Client: What surface does this nanobody cover on its target, a RelE/ParE family toxin from an Actinomycetes type II toxin-antitoxin system?

Target: MSDSLWPVRLSPKALAVLDVLPEHAREMLRDVMDIAGRDPWSFPPFDSRDPDGEDVRAAAVGHLTAVYWINRPAGRLYVIDVIWLG

Starting nanobody: EVQLVESGGGLVQPGGSLTLSCAASGFTSSTILDAWYRQAPGKKRELVAGILDDGSTYYDDSVKGRFTISRDNAKNSVYLQMNSLRAEDTAVYYCARLFYDSSGALHLVWGQGTLVTVSS

Structure prediction before any mutation:
Amino acid sequence: MSDSLWPVRLSPKALAVLDVLPEHAREMLRDVMDIAGRDPWSFPPFDSRDPDGEDVRAAAVGHLTAVYWINRPAGRLYVIDVIWLG
Amino acid sequence: EVQLVESGGGLVQPGGSLTLSCAASGFTSSTILDAWYRQAPGKKRELVAGILDDGSTYYDDSVKGRFTISRDNAKNSVYLQMNSLRAEDTAVYYCARLFYDSSGALHLVWGQGTLVTVSS
């Protein structure tokens, strides 16, 4: 993890979810966002049927999904929502 | 169902100005992002400007200082003021909205596009 790391900002909704996640789910979120920060387009598009929506991605691991927008002008990822299904 | 309709495109001379409008119809529980993208012939659709729900705005480097995105919530509309237009701004311009519907489901929708041609 040495180069082109994009910083991550969470939306208010995503922050509220983070506050109630169990500890190991918080670690999963950290892990997927670290991967996304190194290569923002490595996770699938949020809507696989919309090839033009390539800047909105869904990073999933186990029962956790983070939906984020690649804010190219700011050079940051914006986590829109975090979905945890237990 | 949310629909986006762009207007304001046309032919303009270099150095000229245009205002693009994006009128949204339908209900959204909350809007996260409104954005303008553009697609020149043979190129990928690329971000021009974005405005987040907190009002912060972002611009591609190629348009900074020339373009301004704004939102009018009372009219459920988003605008792109384009000044000092150049030939490389020629493209089809699309508005996009990322929002939650009344059931809490997240959606990304696009308008049909409006053509901007900058030519002498």
């Amino acid at each position: 993890m040495s180069d082109s790391l994009w910083p991550v900002r969470l939306s208010p909704k995503a922050l509220a979810v983070l506050d109630v996640l169990p500890e190991h789910a918080r670690e999963m979120l950290r892990d997927v966002m670290d991967i996304a920060g190194r290569d923002p387009w490595s996770f699938p598009p949020f809507d696989s049927r919309d090839p033009d929506g390539e800047d909105v991605r869904a990073a999933a691991v186990g029962h956790l999904t983070a939906v984020y927008w690649i804010n190219r002008p700011a050079g940051r990822l914006y986590v829109i929502d975090v979905i945890w299904l237990g | 169902e949310v629909q986006l309709v762009e207007s304001g495109g046309g032919l303009v001379q270099p150095g000229g100005s245009l205002t693009l409008s994006c009128a949204a119809s339908g209900f959204t529980s909350s809007t996260i992002l409104d954005a303008w993208y553009r697609q020149a012939p043979g190129k990928k659709r690329e971000l021009v400007a974005g405005i987040l729900d907190d009002g912060s705005t972002y611009y591609d480097d190629s348009v900074k200082g020339r373009f301004t995105i704004s939102r009018d919530n009372a009219k459920n509309s988003v605008y792109l003021q384009m000044n000092s237009l150049r030939a490389e701004d020629t493209a089809v311009y699309y508005c996009a909205r990322l929002f939650y519907d009344s059931s809490g489901a997240l959606h990304l929708v696009w308008g049909q596009g409006t053509l901007v041609t900058v030519s002498s």

Consultant: It covers strands bearing the target's Trp69, Tyr78 and Ile80, a largely hydrophobic patch bordered by Lys13 and several aspartates. Every structure and binding outcome here is computed, not measured. Numbering is sequential along each chain, and swaps are always in the binder.

Client: Does the first step, D34E+G104P+L106V, make it stick better?

Consultant: No, predicted binding is far worse. Binder Leu106 originally rests against target Phe46, Val67 and Ile80, while the other two positions lack steady contacts. The variant has no reliable placement, so the cause is unclear.

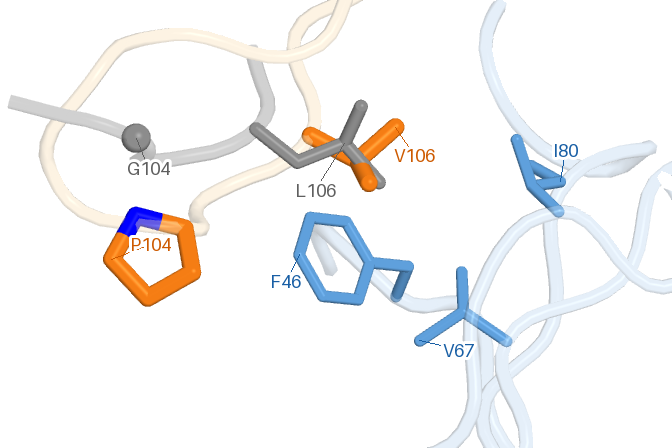
L106V and G104P are shown with target Phe46, Val67 and Ile80, old side chains in gray, new in orange and target residues in blue. In every panel, a dashed line is a polar contact in that particular model; some don't hold up in repeat predictions, and the text doesn't count them.

Client: If the baseline, our best design so far, acquires I32L+Y58F+L108Y, which way does binding move?

Consultant: Sharply downward, the prediction says. Binder Ile32 normally meets target Ile80, and binder Tyr58 lies against target Asn71, Pro73 and Ala74. The new contacts are too uncertain to explain the drop.

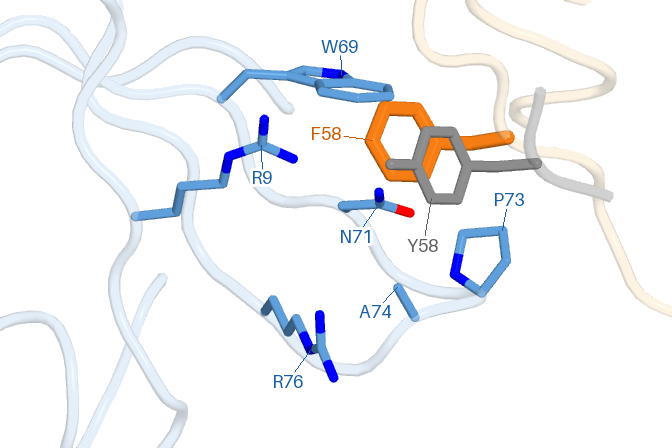
Y58F is shown with target Asn71, Pro73 and Ala74.

Client: Does L33F+Y58L impair binding?

Consultant: Yes, predicted binding is badly impaired, with no dependable pose. Binder Leu33, against target Trp69, grows bulkier, while binder position 58 loses its ring beside target Pro73. Either could spoil the fit.

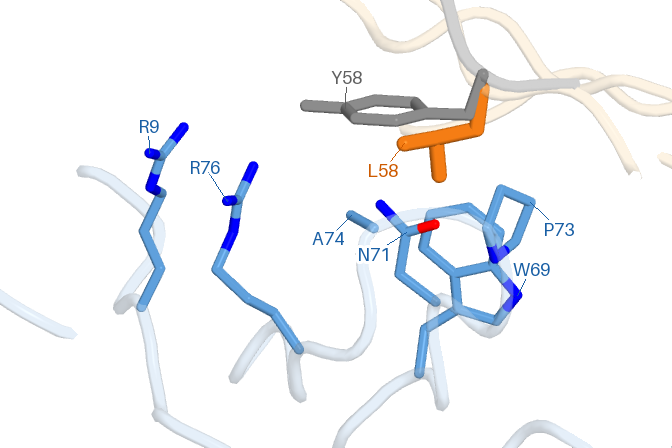
Y58L is laid onto the baseline pose near target Asn71 and Pro73.

Client: Would I32L+Y58F+L108M bind better or worse than the baseline?

Consultant: Far worse, as modelled. Binder Leu108 only grazes the target around Phe46 and Val56. With these companion swaps, neither methionine nor tyrosine there yields a trustworthy complex.

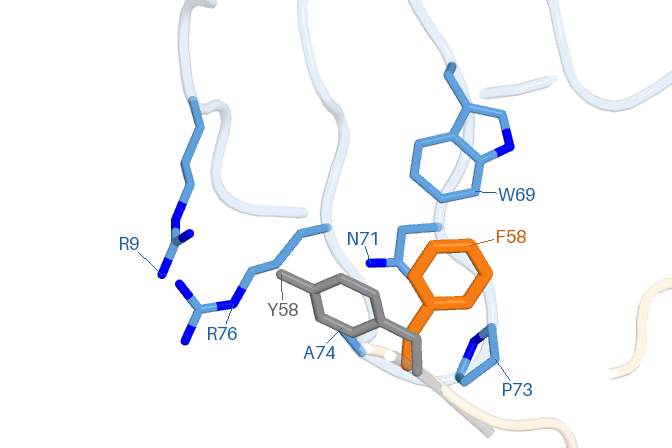
Y58F appears beside target Trp69, Asn71 and Pro73.

Client: I only have budget for improvements. Does L52H+Y100Q+L108Q qualify?

Consultant: It doesn't; expected binding plunges. Binder Leu52 sits against target Trp69 and Tyr78, and binder Tyr100 touches target Lys13 and hydrogen-bonds to Asp81. The variant's position is unresolved, but more polar side chains plausibly weaken that packing.

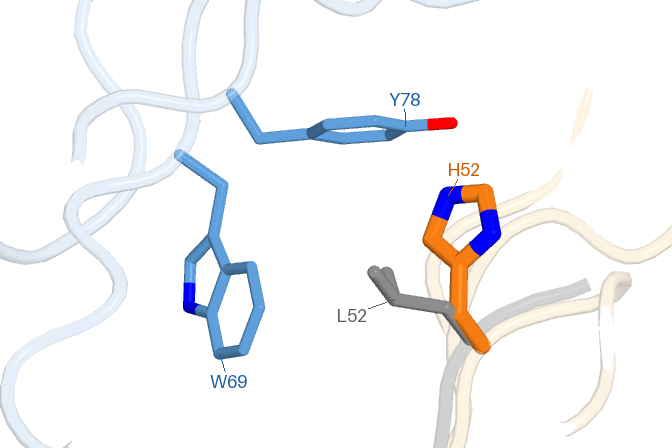
L52H is overlaid on the baseline pose beside target Trp69 and Tyr78.

Client: True or false: with Y58F+L106V, it no longer binds as well as the baseline.

Consultant: False; it is predicted to bind far better, and becomes the baseline. Without the hydroxyl, binder Phe58 trades target Ala74 for Trp69, keeping Asn71 and Pro73. The binder's shorter Val106 releases target Val67 but holds Phe46 and Ile80. Elsewhere, binder Leu98 gains target Val56, and binder Tyr100 hydrogen-bonds to target Ser11 and the Ile80 backbone instead of Asp81. The pair may seat the binder more snugly, though neither swap earns the credit alone.

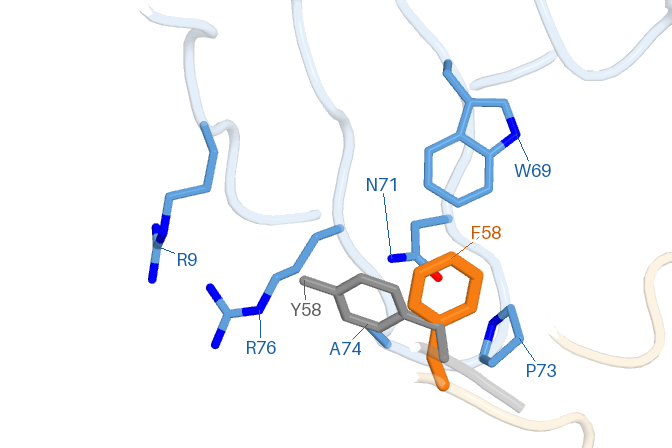
Y58F is shown among target Trp69, Asn71, Pro73 and Ala74.

Client: Does L33F+F58L+L98G tighten the grip?

Consultant: No, computed binding is much weaker, and the pose is uncertain. All three original residues touch target Trp69, and binder Leu98 also meets target Val56 and Ile80. Glycine there probably leaves a hollow.

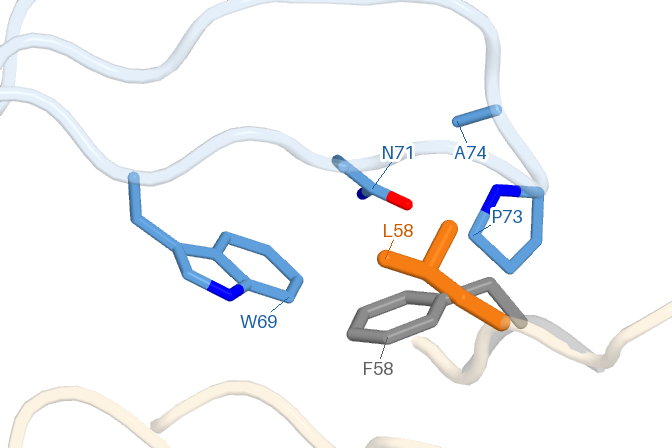
F58L is laid onto the baseline pose by target Trp69 and Pro73.

Client: Where would Y59G+Y100K take binding?

Consultant: Steeply downward, by prediction. Binder Tyr59 merely brushes target Pro73, but binder Tyr100 leans on target Lys13 and Ile80. Lysine removes that ring and glycine may loosen the backbone, though no credible pose confirms either explanation.

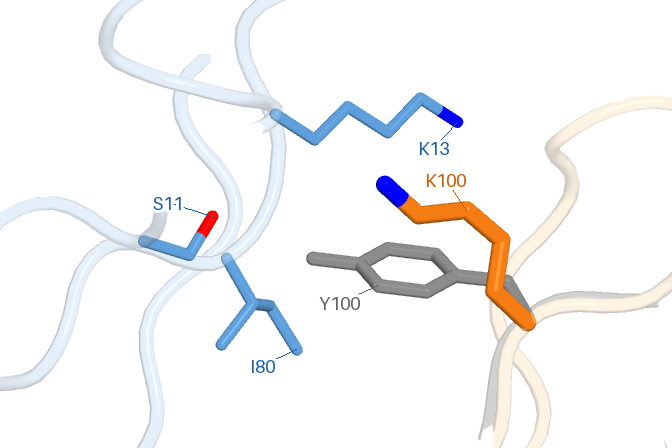
Y100K is overlaid on the baseline pose near target Ser11, Lys13 and Ile80.

Client: Does Y59S+G104K harm binding?

Consultant: Yes, severely in the model, which cannot place the variant reliably. The backbone of binder Gly104 hydrogen-bonds to target Lys13. A lysine might strain that loop or repel its partner, but Y59S could also contribute.

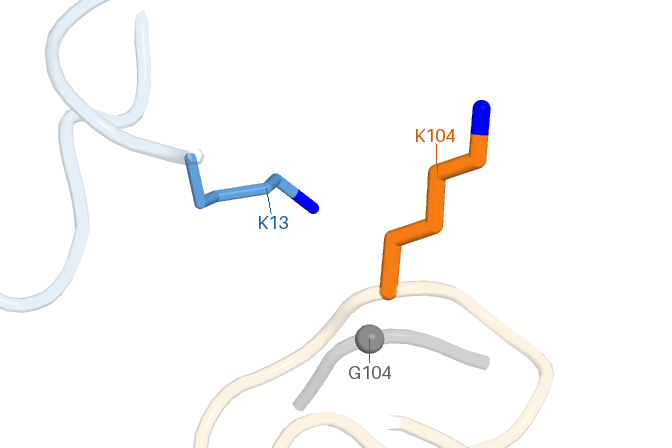
G104K is shown with target Lys13.

Client: Is I32L+H107E better or worse than the baseline?

Consultant: Much worse in predicted binding, without a settled pose. Binder Ile32 touches target Tyr78 and Ile80, whereas binder His107 has no steady partner. I32L recurs in losing steps, hinting that isoleucine's branching matters, but it always has company.

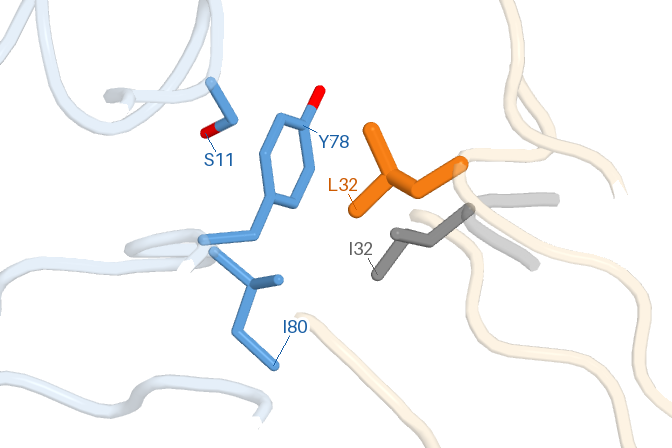
I32L appears with target Ser11, Tyr78 and Ile80.

Client: Does Y100R+A105R+L108Y earn a place in my budget?

Consultant: It does; predicted binding goes up, making this the baseline. Binder Arg100 keeps the hydrogen bond to target Ile80's backbone and adds a salt bridge to Asp81, despite the like charge of nearby Lys13. Binder position 105, formerly skimming target Lys13, now pairs with Asp47. Binder Tyr108 replaces glancing contacts with packing against target Asp52 and a hydrogen bond to Trp69.

Binder Asp53 also gains a hydrogen bond to target Tyr78, while binder Tyr37 loses one to target Asp55. Matching the acidic border plausibly helps, though the swaps' shares are unknown.

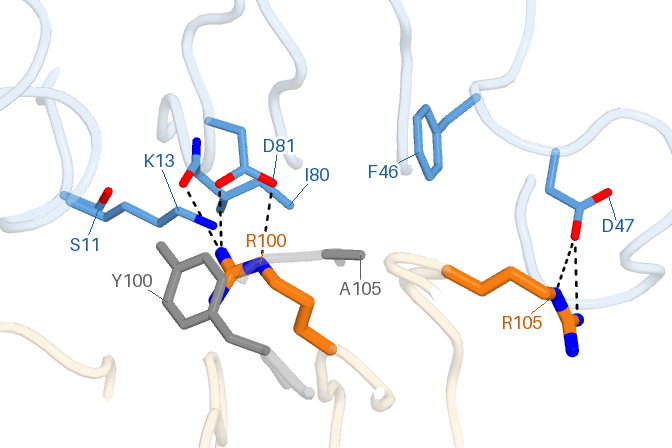
Y100R and A105R are shown with target Lys13, Asp47, Ile80 and Asp81.

Client: True or false: L52I+D54F+V106L binds less well than this baseline.

Consultant: True, far less well as modelled. Binder Ile52 keeps target Trp69 but loses Tyr78. Replacing binder Asp54 removes a salt bridge to target Arg9 and contacts with Tyr78. Binder Leu106 regains target Val67, but the pose shifts and binder Arg105 parts from target Asp47. The lost charge pairs may outweigh the added packing.

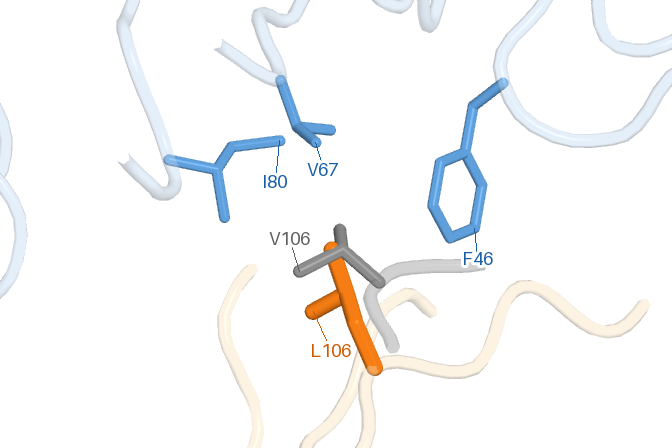
V106L is shown by target Phe46, Val67 and Ile80, with the old binder laid onto the new pose.

Client: Does R100Y+G104P+H107E help it stick?

Consultant: No, expected binding is far poorer, with no convincing placement. Tyrosine cannot replace binder Arg100's salt bridge to target Asp81. The other two positions make only faint contact, although proline could distort their loop.

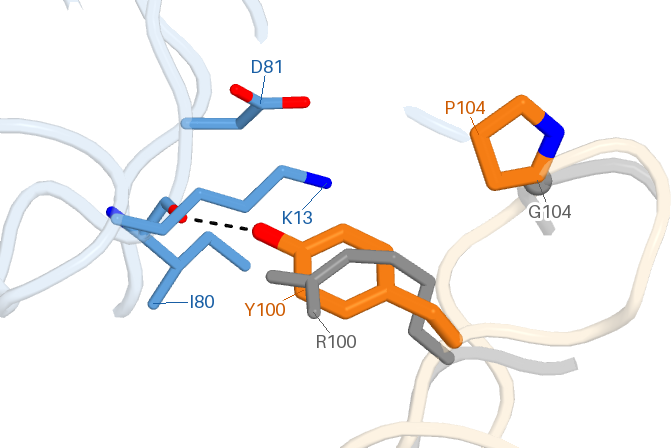
R100Y and G104P appear with target Lys13, Ile80 and Asp81.

Client: Suppose the baseline acquires R100Y+H107G+Y108I. Which way does binding go?

Consultant: A long way down, as computed. Binder Tyr100 regains its hydrogen bond to target Ser11 but lacks the Asp81 bridge. Binder Ile108 touches target Val56 instead of Asp52 and Trp69, binder Gly107 holds nothing steadily, and the pose moves. Those lost polar links probably matter.

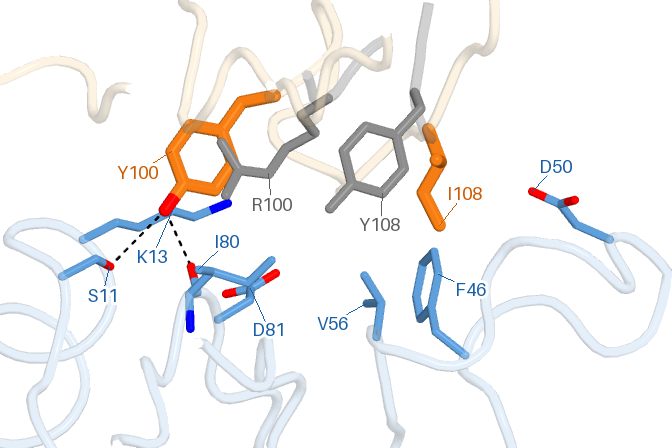
R100Y and Y108I are shown with target Ser11, Val56 and Asp81.

Client: Does D53N+G104P impair binding?

Consultant: Yes, the predicted loss is large and the pose unreliable. Binder Asp53 hydrogen-bonds to target Tyr78, which asparagine could in principle do too. That casts suspicion on rigid proline replacing flexible glycine, without isolating it.

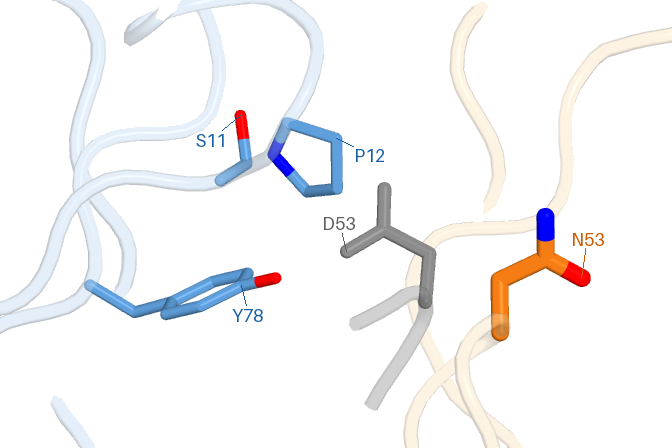
D53N is laid onto the baseline pose near target Pro12 and Tyr78.

Client: Would L33R+S56P+G104R bind better or worse?

Consultant: Far worse, by prediction. Binder Leu33's hydrophobic contact with target Trp69 may tolerate charge poorly, while binder Ser56 and Gly104 only skim the target. Without a clear pose, this remains inference.

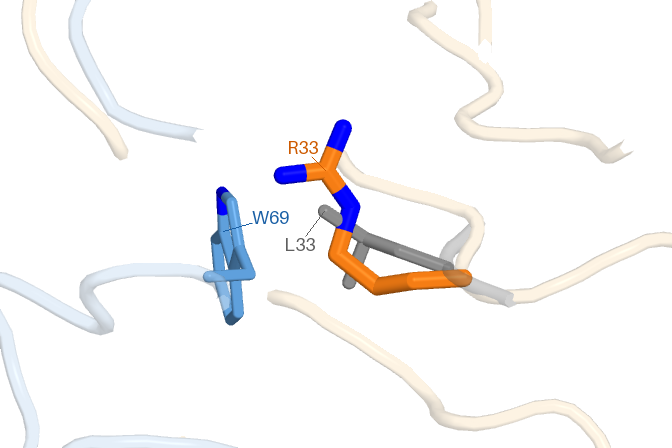
L33R is overlaid on the baseline pose beside target Trp69.

Client: Does F58Y+R100Y qualify as an improvement?

Consultant: It doesn't; modelled binding falls heavily. Binder Tyr58 trades target Trp69 for Ala74, and binder Tyr100 exchanges the bridge to target Asp81 for a hydrogen bond to Ser11. As the pose shifts, binder Leu47 also leaves target Trp69. Either reversal, or both, could be responsible.

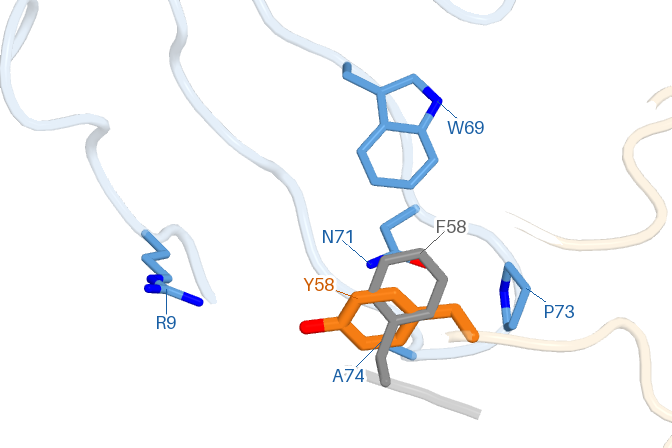
F58Y appears with target Trp69, Asn71, Pro73 and Ala74.

Client: Which design comes out best overall?

Consultant: The one carrying Y58F+Y100R+A105R+L106V+L108Y, predicted to bind far better than the start, with a confidently modelled interface.

Final nanobody: EVQLVESGGGLVQPGGSLTLSCAASGFTSSTILDAWYRQAPGKKRELVAGILDDGSTFYDDSVKGRFTISRDNAKNSVYLQMNSLRAEDTAVYYCARLFRDSSGRVHYVWGQGTLVTVSS

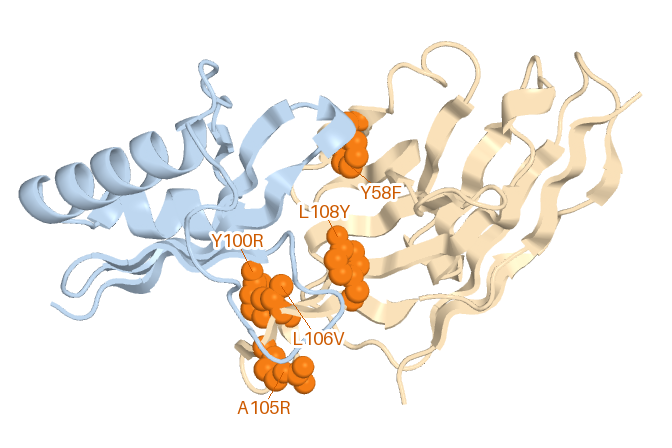
The whole final complex shows the target in pale blue and the binder in pale orange, with side chains that differ from the start as orange spheres.

Client: So what does this target want from a binder?

Consultant: The predictions favor a hydrophobic center: binder Leu33, Leu47, Leu52, Phe58 and Leu98 around target Trp69, with binder Ile32 and Val106 against target Ile80. Around it they favor complementary charges, with binder Arg100, Arg105 and Asp54 facing target Asp81, Asp47 and Arg9 respectively, plus hydrogen bonds from binder Asp53 and Tyr108 to target Tyr78 and Trp69.

They disfavor combinations that make the center polar, hollow it out, remove those salt bridges or replace binder Gly104. Since every step combines swaps, each single-position preference remains an inference.